# Reading a nanobody interface on YhbY

The target is YhbY, an RNA-binding protein of ribosome assembly from Gammaproteobacteria.

Target sequence: MELNGKQKRHLRGLGHELHPLVTIAGKGLSESVLAELDQTLEHHELIKVKISAGERDEKKALIAEMVEKSKATLVQTIGHTALLYRKAQQPKLQVPKK

The site we examine spans helical residues H10, L14, H43 and H44, strand residues L46 and I47, and loop residues E17, L18, H19, L21 and P91 to Q94.

Our binder is a nanobody, numbered sequentially along its chain.

Starting sequence: EVQLQASGGGLVQAGGSLRLSCAASRSLSDLYLMGWYRQAPGKQRELVASIFIDGSTYYPDSVKGRFAISRDNAENTVYLQMNSLKPEDTAVYYCNTLDFRQRDFWGQGTQVTVSS

Here is the predicted structure of the unmutated complex.
């Protein structure tokens, strides 16, 4: 799902006060972590993920892999957190149109 | 640590209206998302309305235009106004909330029965 700038701003506002729900350690994305991420995205749609990677390049690579494998959209990255969105089969939130 | 008390269910004729209430034990400003779900016998539980902390709402197509979710922060209560009710709306209705840690809390169900 592709999001425009207005849609991302809306999601950033909703996610502002959320606490991280999933933590990804520097050892990467195991099958069990990806399954947890998939279930968490399907249940909540908009989640924060904490990334415990040491170097900036390692963090970027881990975020890219996470986004690709979860098929989520990266809404925001701030420090060591990433805000991810994926529309569920039974959606809970409405993303603004246009 | 959030307790929800749902009420307002009952028997109503098709075409009628009913308003459900869900009283929360905490301030609604501490809750990220509140919603109503329903479950008919032999079916999976499904979402019928949600309202986020910013006031934005969602409805699936099956109830869109007929159901309205709202909240009263002074009373710590969320409402579901159900209009133009149909026999297929018959179900047990549950309210649900997520705090900012996205932990789920569920109320007890309230029965809604729509007669033809």
């Amino acid at each position: 799902m592709e999001l425009n700038g207005k849609q991302k701003r809306h999601l950033r506002g909703l996610g502002h006060e959320l606490h991280p729900l999933v933590t990804i350690a520097g050892k990467g994305l195991s099958e069990s972590v990806l399954a947890e991420l998939d279930q968490t995205l399907e249940h909540h749609e908009l989640i924060k993920v904490k990334i415990s990677a040491g170097e900036r390049d390692e963090k970027k690579a881990l975020i890219a892999e996470m986004v690709e494998k979860s098929k989520a959209t990266l809404v925001q990255t701030i420090g060591h957190t990433a805000l991810l969105y994926r529309k569920a089969q039974q959606p809970k939130l409405q993303v603004p149109k246009k | 640590e959030v307790q929800l008390q749902a009420s307002g269910g009952g028997l109503v004729q098709a075409g009628g209206s009913l308003r459900l209430s869900c009283a929360a034990s905490r301030s609604l400003s501490d809750l990220y998302l509140m919603g109503w779900y329903r479950q008919a016998p032999g079916k999976q539980r499904e979402l019928v309305a949600s309202i986020f902390i910013d006031g934005s709402t969602y409805y699936p197509d099956s109830v869109k235009g007929r159901f309205a979710i709202s909240r009263d922060n002074a009373e710590n209560t969320v409402y579901l106004q159900m209009n133009s009710l149909k026999p297929e709306d018959t179900a047990v209705y549950y309210c649900n909330t997520l705090d900012f840690r996205q932990r789920d809390f569920w109320g007890q169900g309230t029965q809604v029965t729509v007669s033809s």

Every structure and every mutation's effect here comes from computer prediction, not measurement. Each step mutates the incumbent, the best design so far. We begin with one that has no reliable placement on YhbY, so its contacts are unknown.

## Step 1

What happens with D to S at position 104, removing a negative charge from the binder's CDR3 loop?

Result: Computed binding goes down. The binder remains unplaced, leaving no contacts to explain why.

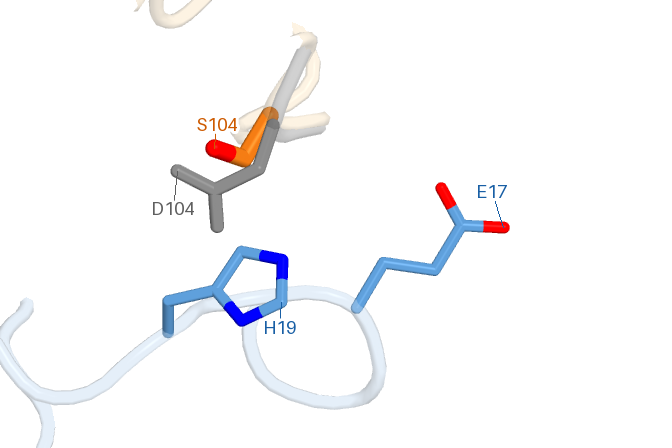
D to S at position 104 near target E17 and H19, with the old binder overlaid on the new pose (old side chain gray, new orange, target residues blue). In every panel, a dashed line is a polar contact in that particular model; the description keeps to bonds found in a majority of the models.

## Step 2

How about S to T at position 50, in CDR2, with L to P at position 98, in CDR3?

Result: The pair is predicted to impair binding, and no dependable pose emerges. Threonine adds branching and proline restricts the backbone, but we cannot separate their effects.

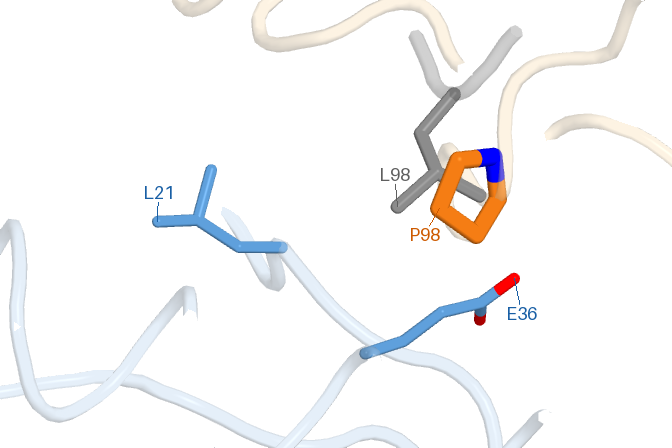
L to P at position 98 near target L21 and E36, with the old binder overlaid on the new pose.

## Step 3

What does L to I at position 28, shifting a side-chain branch in CDR1, do?

Result: This variant is expected to be a weaker binder. Its placement is also uncertain, so the cause is unclear.

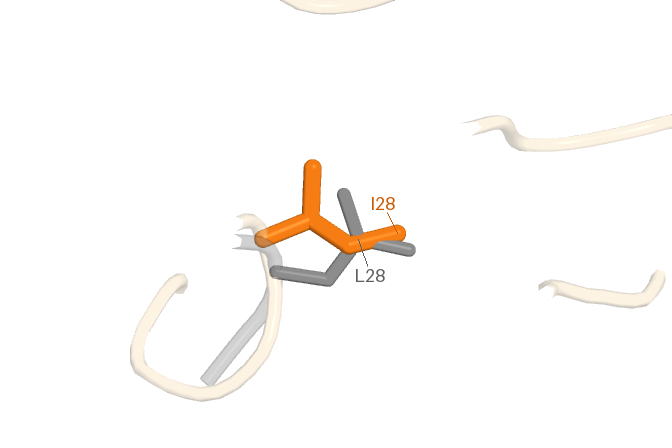
L to I at position 28, with the old binder overlaid on the new pose and no target residue close enough to draw.

## Step 4

What if CDR1 trades a ring for a flexible amide, with Y to Q at position 32?

Result: The mutation is predicted to be deleterious, with no trustworthy pose to interpret. The starting design remains the incumbent.

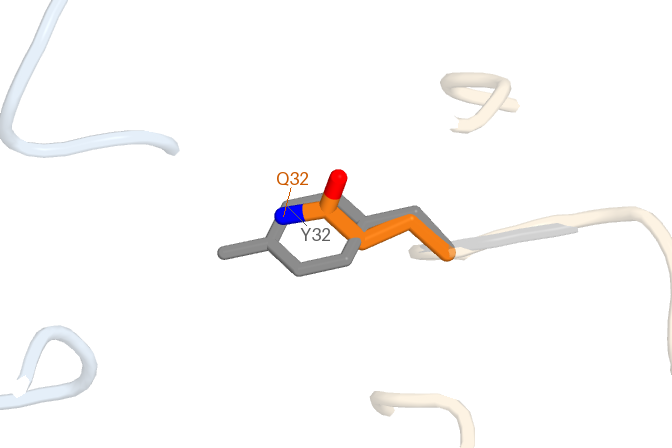
Y to Q at position 32, with the old binder overlaid on the new pose and no target residue close enough to draw.

## Step 5

What follows from Y to F at position 32, dropping a hydroxyl, with L to M at position 98, adding flexibility?

Result: The modelled interaction gets much stronger, and a credible pose appears. Binder F32 rests against target L14 and L18, and binder M98 against target H44. Both plausibly offer suitable nonpolar surface, though neither can take sole credit. This becomes the incumbent.

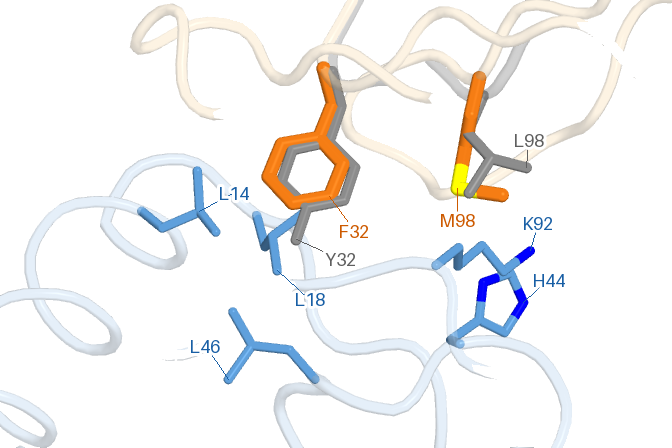
Y to F at position 32 and L to M at position 98, with target L14, L18, H44, L46 and K92.

## Step 6

Binder D54, in CDR2, lies against target L14. What does D to N at position 54, keeping the shape without the charge, do?

Result: Computed binding falls sharply and the pose becomes unreliable. Contact with a leucine does not explain why charge would matter here.

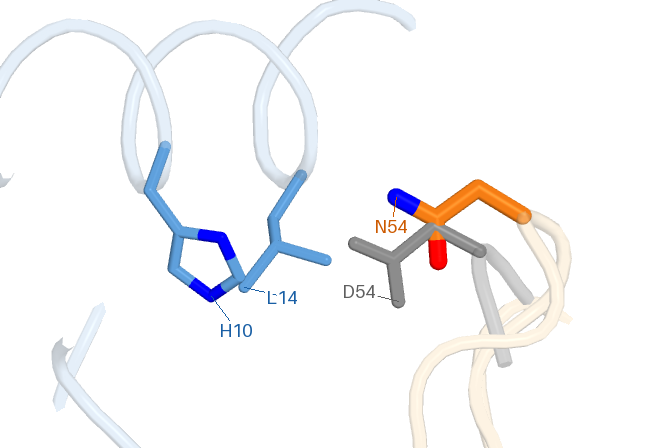
D to N at position 54, with target H10 and L14.

## Step 7

Binder M98 touches target H44. How does M to S at position 98, a small polar replacement, fare?

Result: It is predicted to improve binding, although S98 has no consistent target contact. Perhaps a small residue lets CDR3 settle more comfortably. We carry S98 forward.

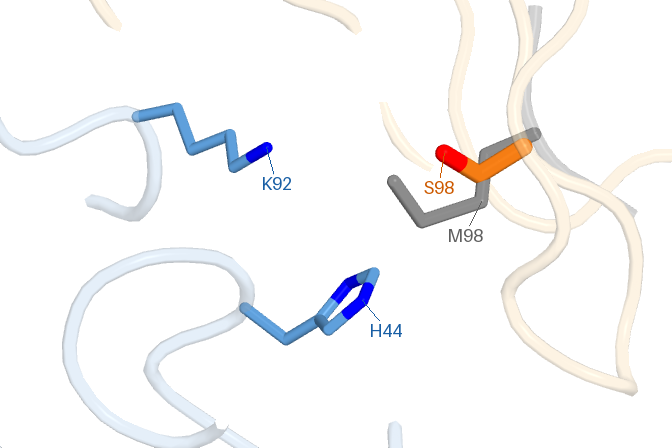
M to S at position 98, with target H44 and K92.

## Step 8

In CDR2, F52 contacts target L14, K92 and L93, and D54 contacts target L14. What about F to Y at position 52 with D to N at position 54?

Result: The pair is predicted to be neutral, and the incumbent stays. Both residues keep their partners. N54 was costly in step 6, so its effect may depend on S98 or Y52.

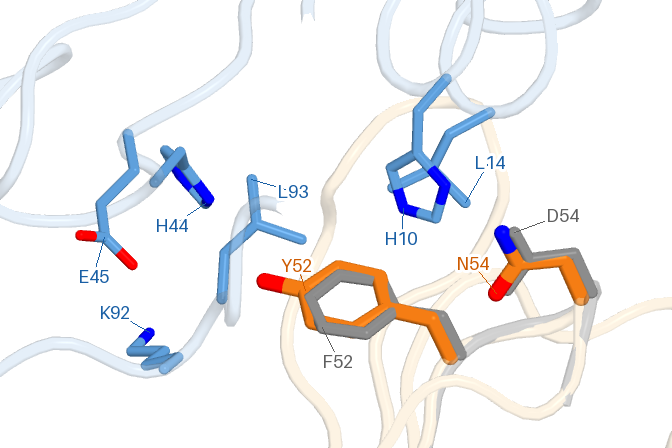
F to Y at position 52 and D to N at position 54, with target H10, L14, H44, E45, K92 and L93.

## Step 9

Binder F32 touches target L14 and L18, while binder D104 hydrogen-bonds to target H43. What comes of F to Y at position 32 with D to E at position 104?

Result: Computed binding goes up, giving a new incumbent. Y32 touches only L18. E104 keeps the hydrogen bond, also leans against H43, and forms a salt bridge with target K92. Glutamate's longer reach is a plausible cause, though the mutations are not tested separately.

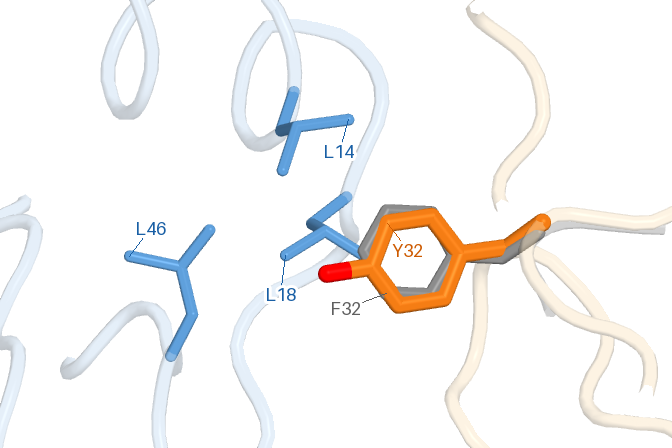
F to Y at position 32, with target L14, L18 and L46.

## Step 10

Binder F100, in CDR3, lies against target E17 and makes a backbone-to-backbone hydrogen bond with target H19. What does F to D at position 100 do?

Result: We expect a far weaker binder, with no reliable pose. Losing the ring and putting an acid beside E17 could both contribute.

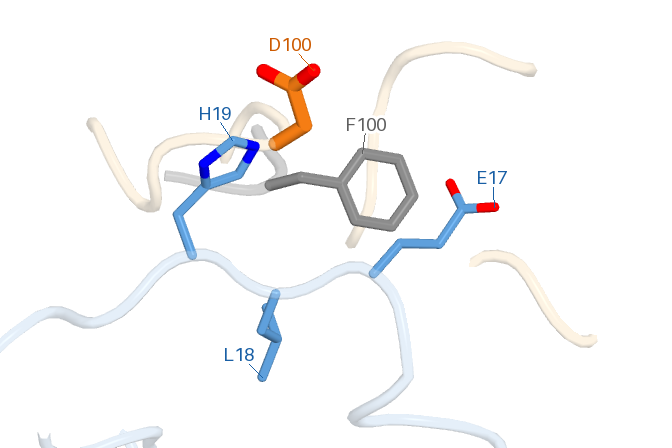
F to D at position 100, overlaid on the earlier pose, with target E17, L18 and H19.

## Step 11

Next along CDR3, R101 rests on target H19. How does R to K at position 101 compare?

Result: Computed binding is about unchanged, so R101 stays. Lysine also rests on H19, suggesting that either long, basic side chain serves.

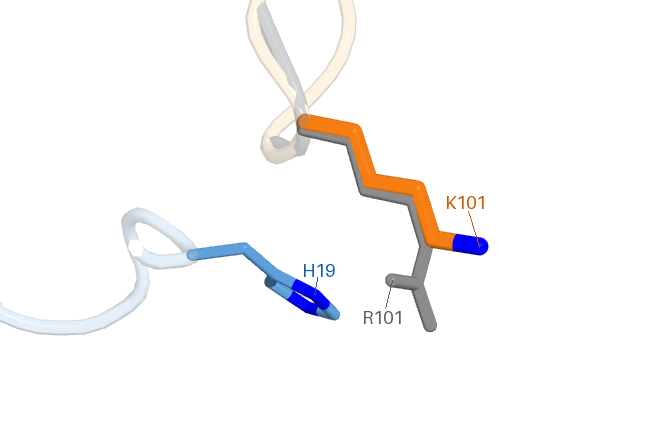
R to K at position 101, with target H19.

## Step 12

In CDR2, S56 grazes target H10 and L14, and Y58 lies along target P91, K92, L93 and Q94. What about S to Y at position 56 with Y to F at position 58?

Result: The modelled interaction gets much weaker and its geometry uncertain. Added bulk at 56 may crowd the target helix, or the hydroxyl at 58 may matter.

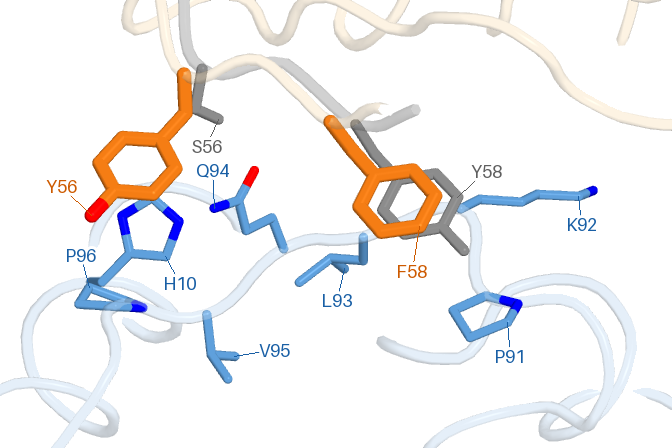
Y to F at position 58 and S to Y at position 56, with target H10 and P91 through P96.

## Step 13

Binder F100 meets target E17 and H19. Q102, also in CDR3, contacts target L18, L21 and H44 and hydrogen-bonds to the backbone of target L46. What follows from F to Y at position 100 with Q to N at position 102?

Result: The pair is predicted to be strongly deleterious. Y100 keeps its partners and adds L18, while N102 keeps L21 and H44 but loses L18 and the L46 bond. The shorter amide probably cannot reach, although Y100 may share the blame.

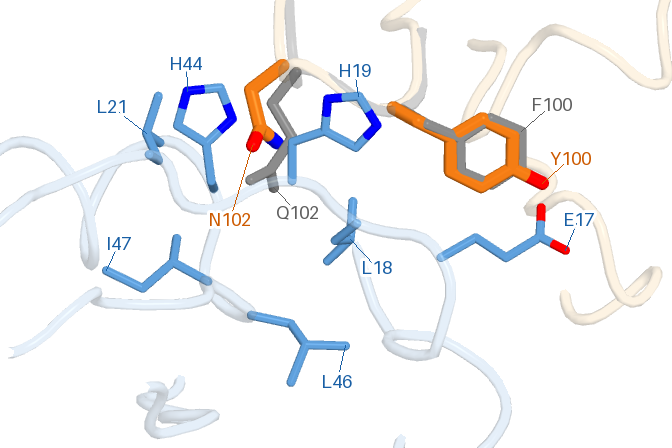
Q to N at position 102 and F to Y at position 100, with target E17, L18, H19, L21, H44, L46 and I47.

## Step 14

Binder F52 contacts target L14, K92 and L93, and binder S56 brushes target H10 and L14. What do F to Y at position 52 and S to R at position 56 do together?

Result: Computed binding drops steeply, leaving no dependable pose. Y52 was tolerated alongside N54 in step 8, so suspicion falls on the large, charged R56, without proof.

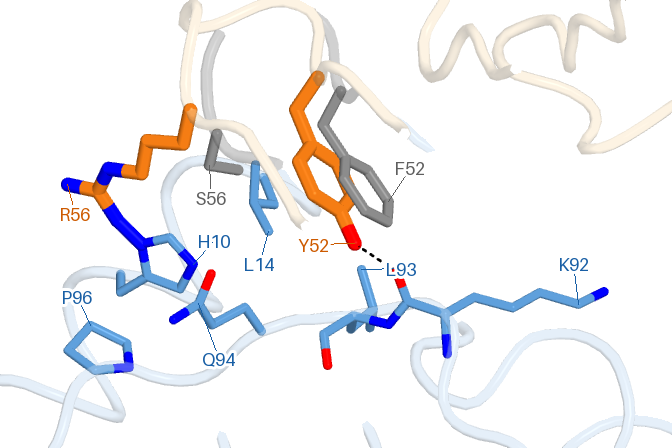
F to Y at position 52 and S to R at position 56, with target H10, L14, K92, L93, Q94 and P96.

## Step 15

Binder F100 sits by target E17 and H19, and binder E104 engages target H43 and K92. What about F to Y at position 100 with E to K at position 104?

Result: This is predicted to impair binding severely, and the placement becomes doubtful. Lysine would face K92 with a like charge, a likely penalty, but Y100 also featured in step 13's loss.

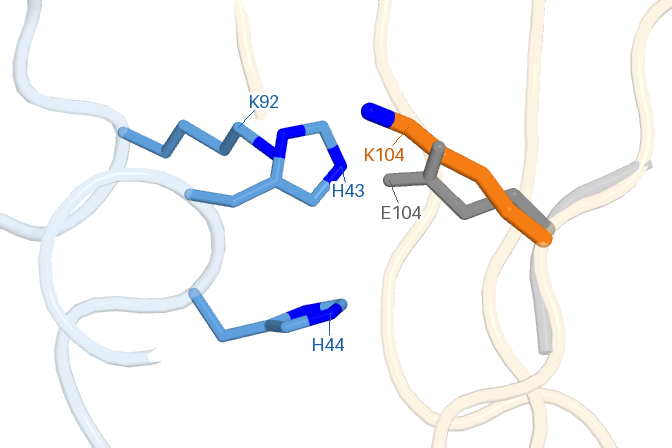
E to K at position 104, overlaid on the earlier pose, with target H43, H44 and K92.

## Step 16

Binder D54 touches target L14, and binder E104 links target H43 and K92. How do D to S at position 54 and E to D at position 104 fare?

Result: The variant is expected to be a much weaker binder and lacks a reliable pose. Shortening 104 may forfeit the salt bridge, but earlier incumbents held a pose with D104, so S54 or the altered background probably contributes.

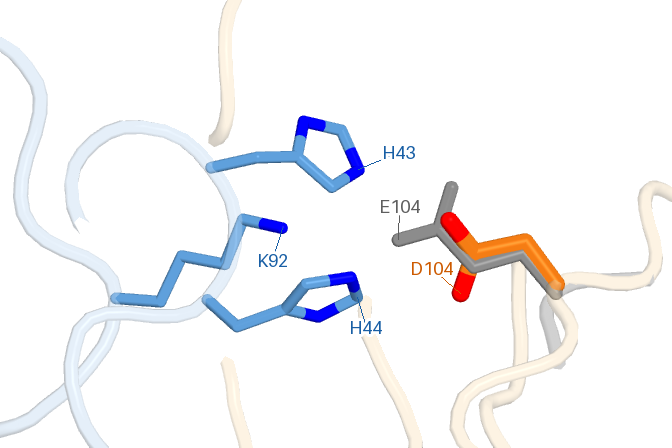
E to D at position 104, overlaid on the earlier pose, with target H43, H44 and K92.

## Step 17

Binder R101 lies on target H19. What happens with R to P at position 101?

Result: Computed binding goes down heavily, and no convincing pose remains. Proline removes the long side chain and may distort the backbone between F100 and Q102.

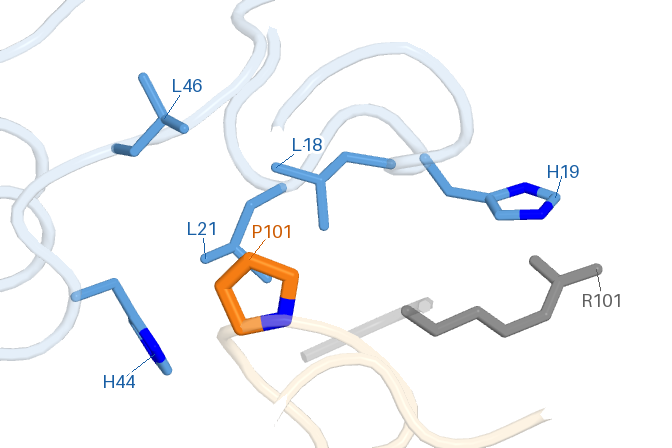
R to P at position 101, overlaid on the earlier pose, with target L18, H19, L21, H44 and L46.

## Step 18

Binder F100 contacts target E17 and bonds to the H19 backbone, while binder R101 rests on H19. What comes of F to H at position 100 with R to S at position 101?

Result: The modelled interaction gets weaker. H100 keeps the old contacts and adds a hydrogen bond to the E17 backbone, and S101 hydrogen-bonds to H19 instead of resting on it. The new bonds apparently do not repay the lost nonpolar contact.

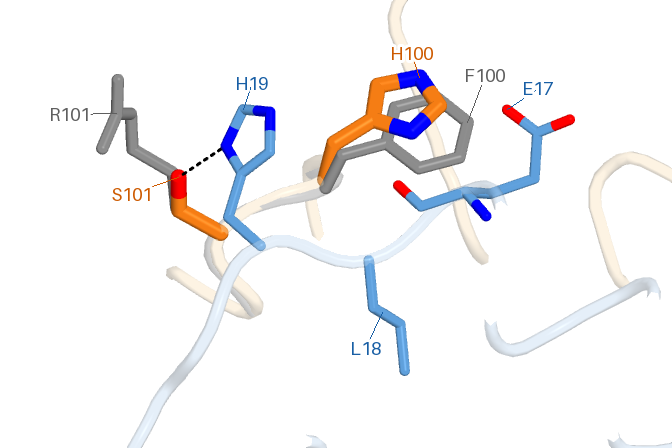
F to H at position 100 and R to S at position 101, with target E17, L18 and H19.

## What does YhbY want from a binder?

The best design comes from step 9. It has a confidently modelled interface and is predicted to bind far better than the start. With Y32 restored, it differs only by S98 and E104.

Final sequence: EVQLQASGGGLVQAGGSLRLSCAASRSLSDLYLMGWYRQAPGKQRELVASIFIDGSTYYPDSVKGRFAISRDNAENTVYLQMNSLKPEDTAVYYCNTSDFRQREFWGQGTQVTVSS

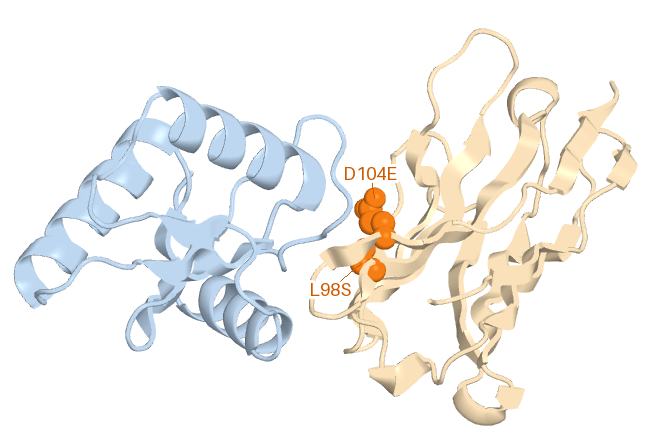
The final complex, with the target pale blue, the binder pale orange and side chains that differ from the start as orange spheres.

In CDR3, the predictions favor phenylalanine at 100 against target E17, with its backbone bonded to H19, and arginine or lysine at 101 on H19. They favor glutamine at 102, reaching the target's L46 backbone, glutamate at 104 for target H43 and K92, and a small serine at 98.

Elsewhere, the favored design sets aromatic rings on the target's leucines and nearby loop: binder Y32 on L18, F52 on L14, K92 and L93, and Y58 along P91 to Q94. Binder D54 touches target L14, framework L47 contacts target K92, and S50 bonds to that lysine's backbone.

The predictions argue against aspartate at 100 and proline at 101. More tentatively, since these mutations come in pairs, they disfavor bulk at 56, tyrosine at 100, a shorter amide at 102 and a positive charge at 104. Aspartate remains the safest predicted choice at 54, where the outcome of replacing it depends on context.